# A helical minibinder against ribosomal protein S6 kinase A3

The binder covered a long stretch of vertebrate ribosomal protein S6 kinase A3, running from a patch of acidic residues and leucines, across a largely hydrophobic centre bordered by proline-containing loops, to a more polar rim. All binding outcomes described here, like the structures behind them, were computed by a model and not measured.

Target sequence: LHGNSVQFSDGYELREDIGVGSYSVCKRCIHKTTNMEYAVKVIIDKSKRDPSEEIEILLRYGQHPNVITLKDVYDDGKSVYLVTELMKGGELLDKILRQKFFSEREASAVLQTIARTVEYLHSQGVVHRDLKPSNILYVDESGNPESLRICDFGFAKQLRAENGLLMTPCYTANFVAPEVLKRQGYDAACDIWSLGVLLYTMLAGHTPFANGPDDTPGVILTRIGSGRFLLSGGNWDTVSEAAKDLVKKMLHVDPHQRFTAAQVLRHPWIA

Starting binder sequence: MSERERLRAKAERVQKEIRALDERGDGPRSRKRRLDALFELLSIALALAIAQFIEEENDEAERRRR

The predicted pose of the binder on its target:
Amino acid sequence: LHGNSVQFSDGYELREDIGVGSYSVCKRCIHKTTNMEYAVKVIIDKSKRDPSEEIEILLRYGQHPNVITLKDVYDDGKSVYLVTELMKGGELLDKILRQKFFSEREASAVLQTIARTVEYLHSQGVVHRDLKPSNILYVDESGNPESLRICDFGFAKQLRAENGLLMTPCYTANFVAPEVLKRQGYDAACDIWSLGVLLYTMLAGHTPFANGPDDTPGVILTRIGSGRFLLSGGNWDTVSEAAKDLVKKMLHVDPHQRFTAAQVLRHPWIA
Amino acid sequence: MSERERLRAKAERVQKEIRALDERGDGPRSRKRRLDALFELLSIALALAIAQFIEEENDEAERRRR
């Protein structure tokens, strides 16, 4: 983390935009002394979105091989610059669109890699809260699941005691209010549900619960609440029962009955 | 105002975006944004379902204290 006396432009040269958000711009940049390429997320108005927790999570957990690596942070008083490894292989979302659907072997390899990473984060008391294919990127064009990175921790939360101490779910039962632990559990279950939607989409070629403009928000919410989604017809007729079973377990409507990341990793379709 | 009202308003905005994308026609960038928006809508819908589930548990807990 660099203070006001050290500027981003001292070490890096900006290049083209590679993404734009409501409160941030993402650009390619070059480290001046090594000529290595990186991405920089420029958070323009930190008074509207405080990046502090995102930065702390990335610094603390970014050494995991499938979490995006934070290289540098700069704060010039007006903007915050998050320098990360450059994702040269594009989004998982792009791959889903190009292939229409994945083989079970491909889907299993992707899910295994991401679920291991989610298990790690959850075990450390971190919930991502925005898992989707556009936030799962490849570092290179190899197509290897080892190239996958979970990105964008802007909605992520770290479990803490009231005094600020870092807590994990298994250690914190006596030091954190019951309602905070309950909400942590719901948020972790939401991460798993999001992975279930991803798995469904990789196998079916379309999302569960919602498919087109004729599906009103009310209908979609009713389907989610009832747990109704199709596992037959189309590509599903060629998908194994083990894969379908895992989808059901990850998309269970009751968060108390939904699989944890550890249970996903132990499921016969993955293991 | 309420978390549920905010989530419903956000869901309506995302659904409107999906309709607008469908009206613009079928290009690669439009298909990508549309699928991303569907994932977002599903995430919001889950948050609404969980909020309702939590409210029902709290209501049951209050009844038991009586």

The binder's second helix made most of the starting contacts. Its K32, L35 and D36 lay at the acidic end, its F39, L42 and L46 in the centre, and its I50, F53, I54 and E57 along the polar rim. Each mutant was made from the working design, meaning the best sequence up to that point, and was compared with it. Swaps always refer to binder residues.

## The hydrophobic centre and its neighbours

F39Y, in the second helix, was predicted to bind more weakly. The phenylalanine had rested among target K132, P133, V197, L198, T201 and T207. Tyrosine added hydrogen bonds to the target backbone at S194 and L198 but lost touch with T201 and T207. The new bonds probably did not repay the cost of burying a hydroxyl in this mostly nonpolar pocket.

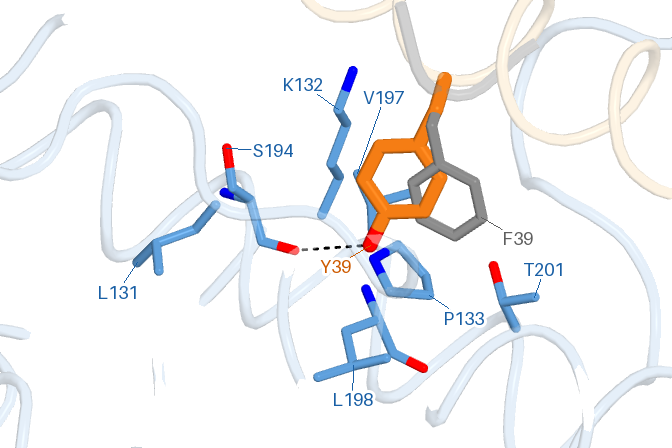
The F39Y swap, with the old side chain in gray, the new one in orange and target residues, including S194, V197, L198 and T201, in blue. The close-ups each come from a single predicted structure, whose polar contacts are dashed; only those that persist from model to model count as bonds in the text.

A mutant combining D22T, D36S and L42F ranked worse. On the first helix, T22 settled closer against target P213. Serine at 36 gave up the aspartate's salt bridge to target K132 and hydrogen bond to S134, although binder E40 paired with that lysine instead. The larger F42 reached target V197 and I224 and left A210, while binder F39 lost target L198. Crowding in the centre was one possible cause, but no swap was tested alone.

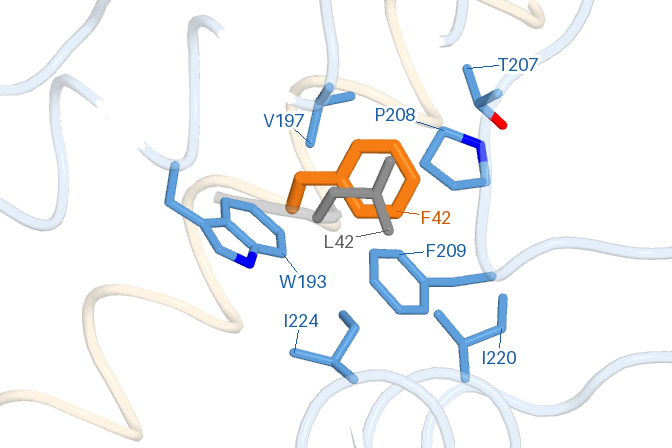
L42F among target W193, V197, T207, F209 and I224.

Together, L41M, I50M and E57K were predicted to be tolerated, with no real change in rank. The flexible methionines extended their contacts, M41 to target P217 and M50 to target C190. Reversing the charge at 57 removed a salt bridge to target K182 and hydrogen bonds to Y186 and H256. Gains and losses may have cancelled, and the starting sequence remained the working design.

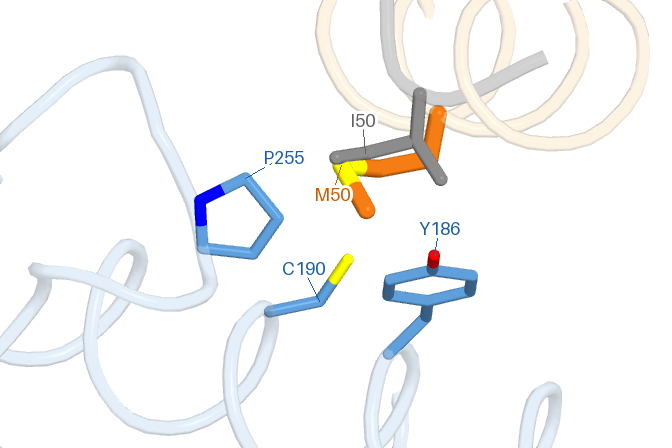
I50M beside target Y186, C190 and P255.

The combination of D36P, L41T and L46Y was predicted to be severely damaging. The binder could not be placed reliably on the target, so there were no new contacts to interpret. On general grounds, proline could have disrupted the second helix, threonine offered less nonpolar surface to target I220, and tyrosine may have been too bulky beside target C190 and W193.

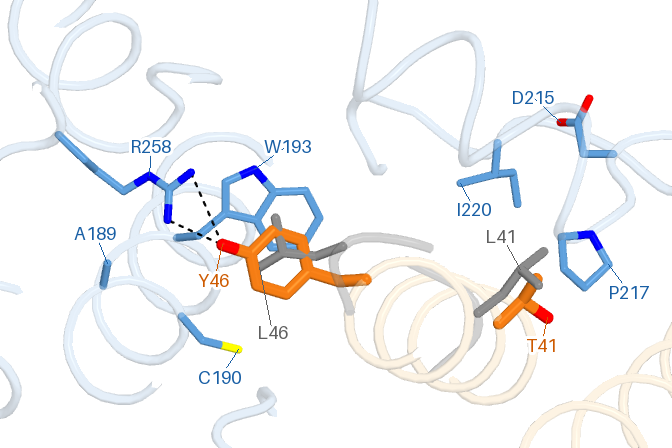
L46Y and L41T, with target C190, W193, I220 and R258.

With L46H alone, the binder was predicted to bind more tightly. Histidine kept the leucine's contacts with target C190 and W193 and added a hydrogen bond to target R258. A compact polar ring appeared to suit this boundary between nonpolar surface and a charged side chain. The gain came even though binder E3 lost its salt bridge to target R183 and binder R34 its hydrogen bond to the backbone of target N211. L46H was carried forward.

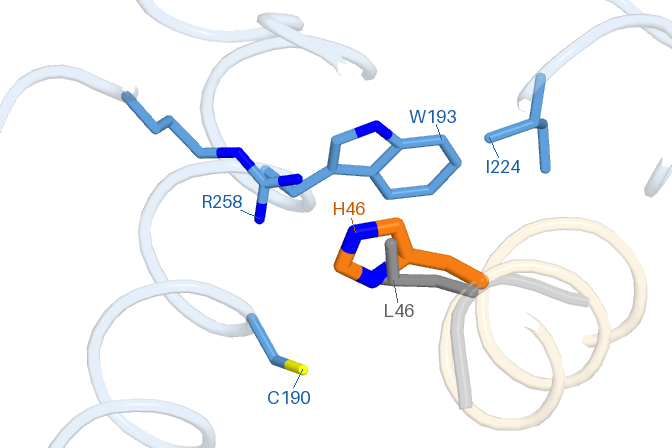
L46H among target C190, W193, I224 and R258.

## The acidic patch and the loop under the first helix

K32R left the ranking essentially unchanged. Arginine preserved the lysine's salt bridges to target E91 and D94 and its contact with L97, while losing L93. Either positive side chain seemed able to complement the acidic patch, and the working design kept lysine.

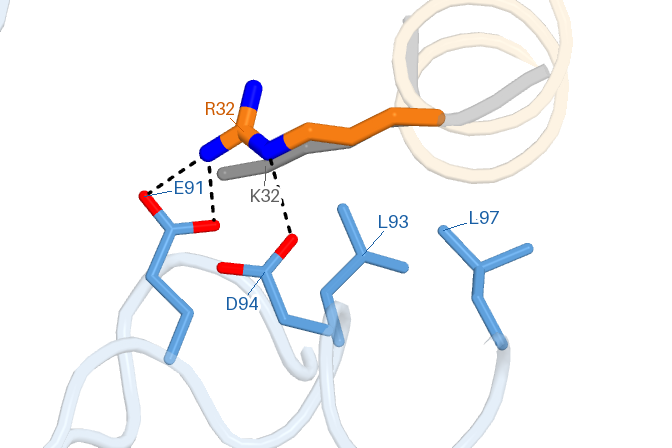
K32R facing target E91, L93, D94 and L97.

The mutant carrying R19M, D36S and L41R ranked far worse. M19 only grazed target P213, against which the arginine had rested. S36 lost the hydrogen bond to target S134 and most of the contact with L93. R41 still lay against target I220, but brought a charge to a nonpolar spot. Any of these could have contributed, and their effects could not be separated.

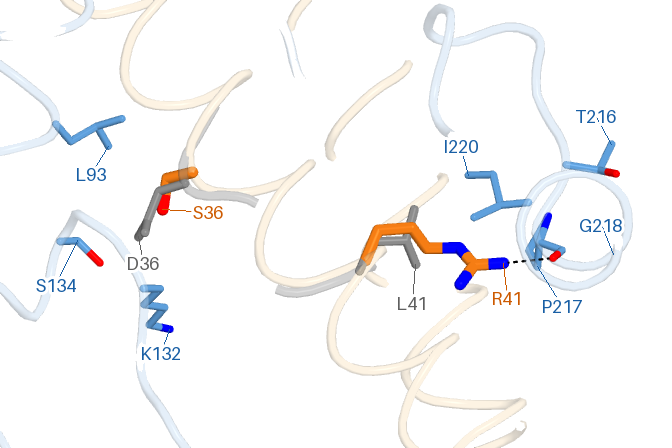
L41R and D36S, with target L93, S134, P217 and I220.

In the first helix, I18L was predicted to be tolerated but brought no advantage. Both isomers touched target P213, suggesting that the position of the side-chain branch mattered little there. The swap was not kept.

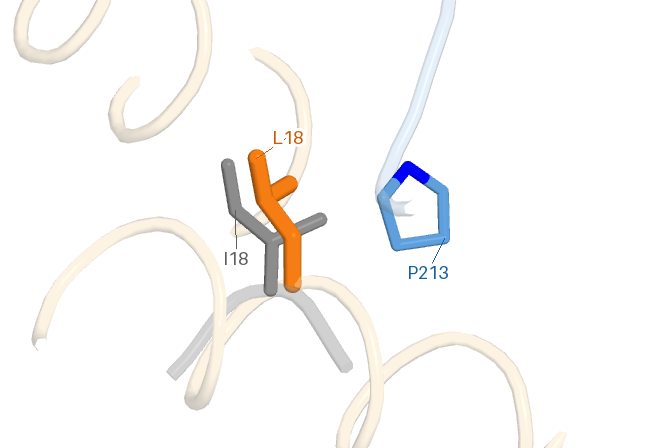
I18L next to target P213.

## The polar rim

F53W, toward the end of the second helix, ranked about level with the working design. Tryptophan covered target Y186, D254 and P255 as phenylalanine had, but no longer met H256. The larger ring found no additional partner, and phenylalanine stayed.

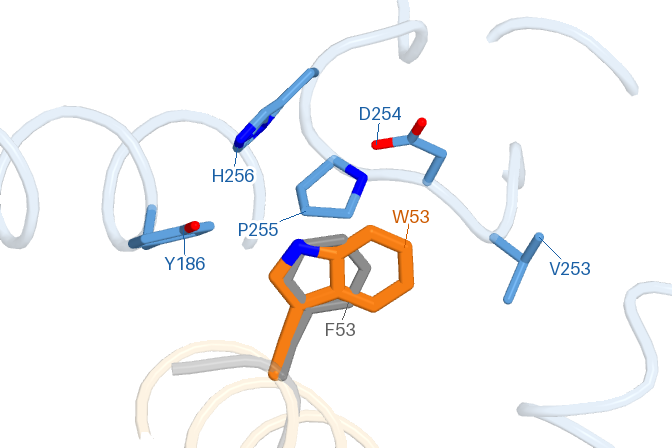
F53W against target Y186, D254, P255 and H256.

Making Q15M, H46Y and E57H at once gave a mutant predicted to bind much more weakly. Methionine could not reproduce the glutamine's hydrogen bond to the backbone of target D215, and it also lost T216. H57 made a hydrogen bond to target K182 in place of the salt bridge and dropped the bonds to Y186 and H256. Nearby, binder F53 came away from target P255 and H256.

Y46 still touched target C190 and W193 and bonded to R258, so that bond alone did not secure a good rank. Both mutants with tyrosine at 46 fared very poorly, which hinted at a size limit, though each carried other swaps.

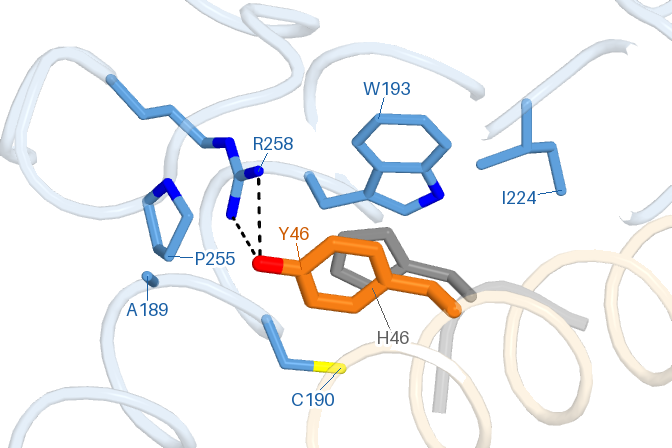
H46Y among target C190, W193, P255 and R258.

## The surface from target P213 to L221

Q15T, I18V and R19I, all in the first helix, were jointly predicted to be damaging. T15 kept target P217 but lost T216 and the backbone hydrogen bond to D215. Neither V18 nor I19 held a stable contact with target P213. These shorter, beta-branched side chains probably could not reach the loop as well, and they are also less favourable in a helix.

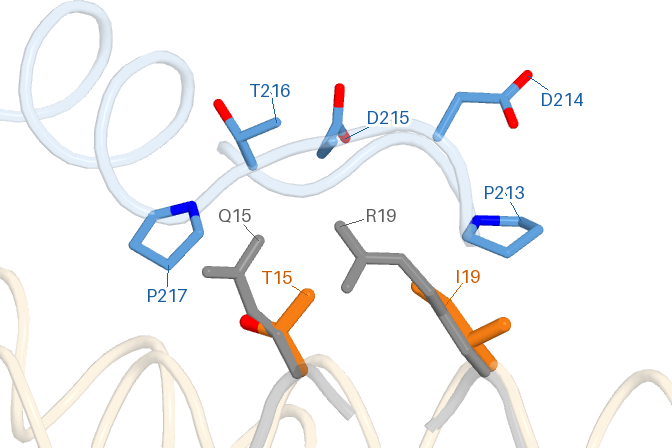
Q15T and R19I along target P213, D215, T216 and P217.

The set of Q15H, A45L and R66Y was predicted to be advantageous. H15 retained the hydrogen bond to the backbone of target D215 and the contact with P217, though not T216. Where A45 had touched only target I220, leucine spanned P217, I220 and L221. Residue 66, at the binder's tail, had no lasting target contact before or after.

Elsewhere, binder L38 gained target T207 and A210, while binder A11, D22 and L41 lost their contacts with target P217, P213 and I220, respectively. Fuller hydrophobic coverage by L45 was a plausible reason for the gain, but no mutant isolated it. All three swaps joined L46H in the working design.

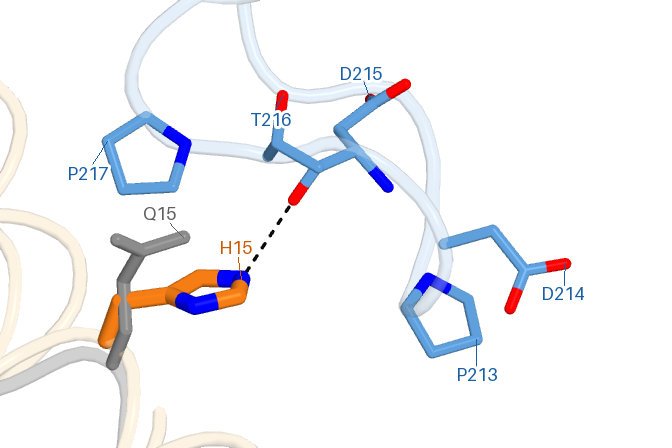
Q15H beside target D215, T216 and P217.

## The acidic patch and the loop around target K132

K32R returned alongside R33L and E40S, and predicted binding stayed about the same. R32 again paired with target E91 and D94 and lost L93. Position 33 made no consistent target contact as either residue. S40 formed a hydrogen bond to target K132, which the glutamate had only brushed, and binder D36 gained a salt bridge to the same lysine. These polar contacts may have done little more than replace bonds to water, and the swaps were not adopted.

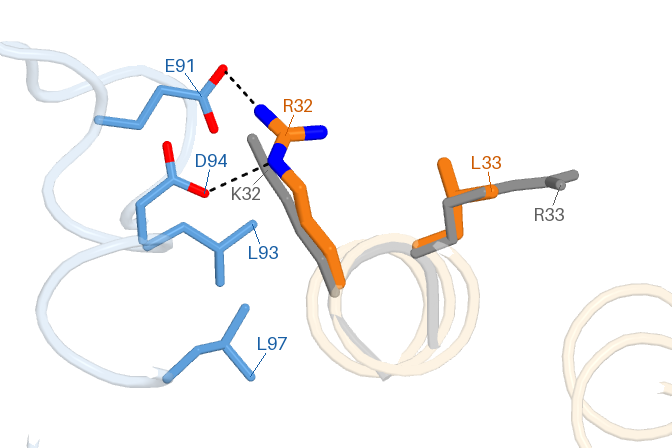
K32R and R33L, with target E91, L93, D94 and L97.

A mutant with K32R, L38T and I54R ranked neither better nor worse. Here R32 kept all the lysine's partners. The smaller T38 held target T207 but not A210, while binder L42 picked up target F209. R54 lay against target Y186 as isoleucine had, perhaps using the nonpolar part of its long side chain. The working design was unchanged.

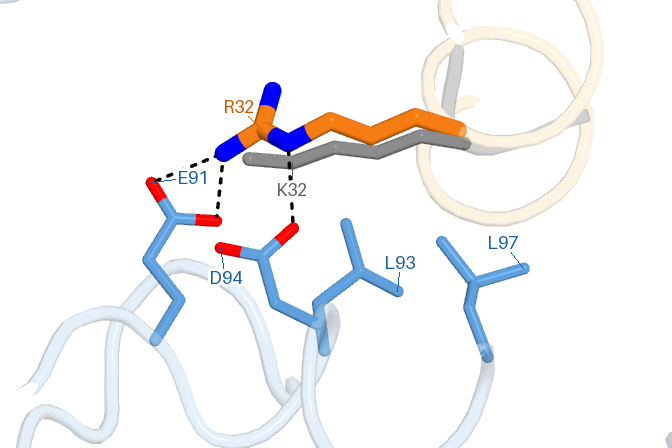
K32R near target E91, L93, D94 and L97.

The charge reversal D36K was predicted to be tolerated, ranking about the same. Lysine stayed against target L93 and touched S134 without the aspartate's hydrogen bond, and binder F39 gained a contact with target L93. Neither the negative charge nor that bond seemed essential in this background, which cautioned against blaming the earlier D36S mutants on their loss alone. Aspartate was retained.

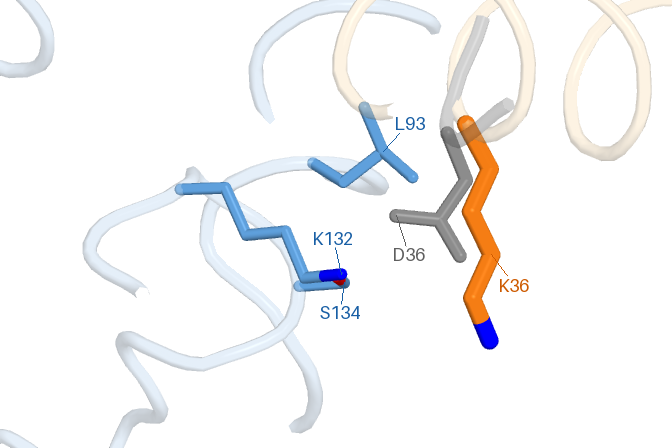
D36K among target L93, K132 and S134.

## The whole interface

The best design overall carried Q15H, A45L, L46H and R66Y. It ranked far better than the starting binder, and its interface was predicted with confidence.

Final binder sequence: MSERERLRAKAERVHKEIRALDERGDGPRSRKRRLDALFELLSILHALAIAQFIEEENDEAERRRY

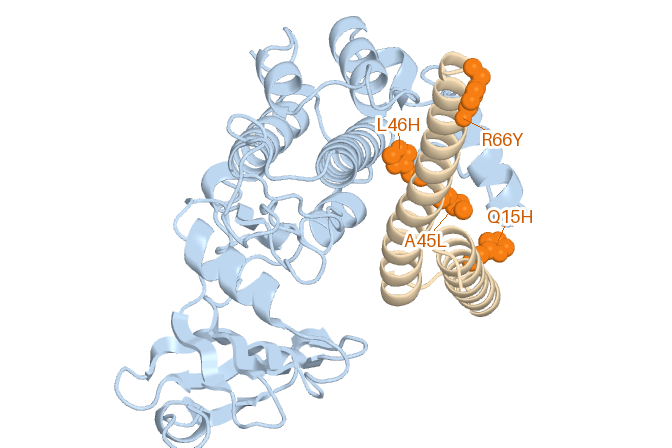
The final complex, with the target in pale blue, the binder in pale orange and the side chains that differ from the start as orange spheres.

The predictions favoured a hydrophobic face on the binder's second helix: L35 against target L93 and L97, F39 in the pocket by target P133 and V197, L38 and L42 around target T207, and L45 and L48 over target L221. At binder position 46 they preferred histidine, which could both cover target W193 and bond to R258. It was the only swap to improve the rank on its own.

Around that core, the best-ranked designs had a positive residue at binder position 32 for target E91 and D94, an aromatic ring at 53 for target P255, and a side chain at 15 able to bond to the backbone of target D215. Binder E57 matched the polar rim, although one mutant lost it without a net penalty, and position 36 accepted either charge.

The clearest thing to avoid was tyrosine at 39. With less certainty, because they came in combinations, the predictions also disfavoured tyrosine at 46, proline or serine at 36, arginine or threonine at 41, phenylalanine at 42, and shortening the first-helix side chains that reached the target loop.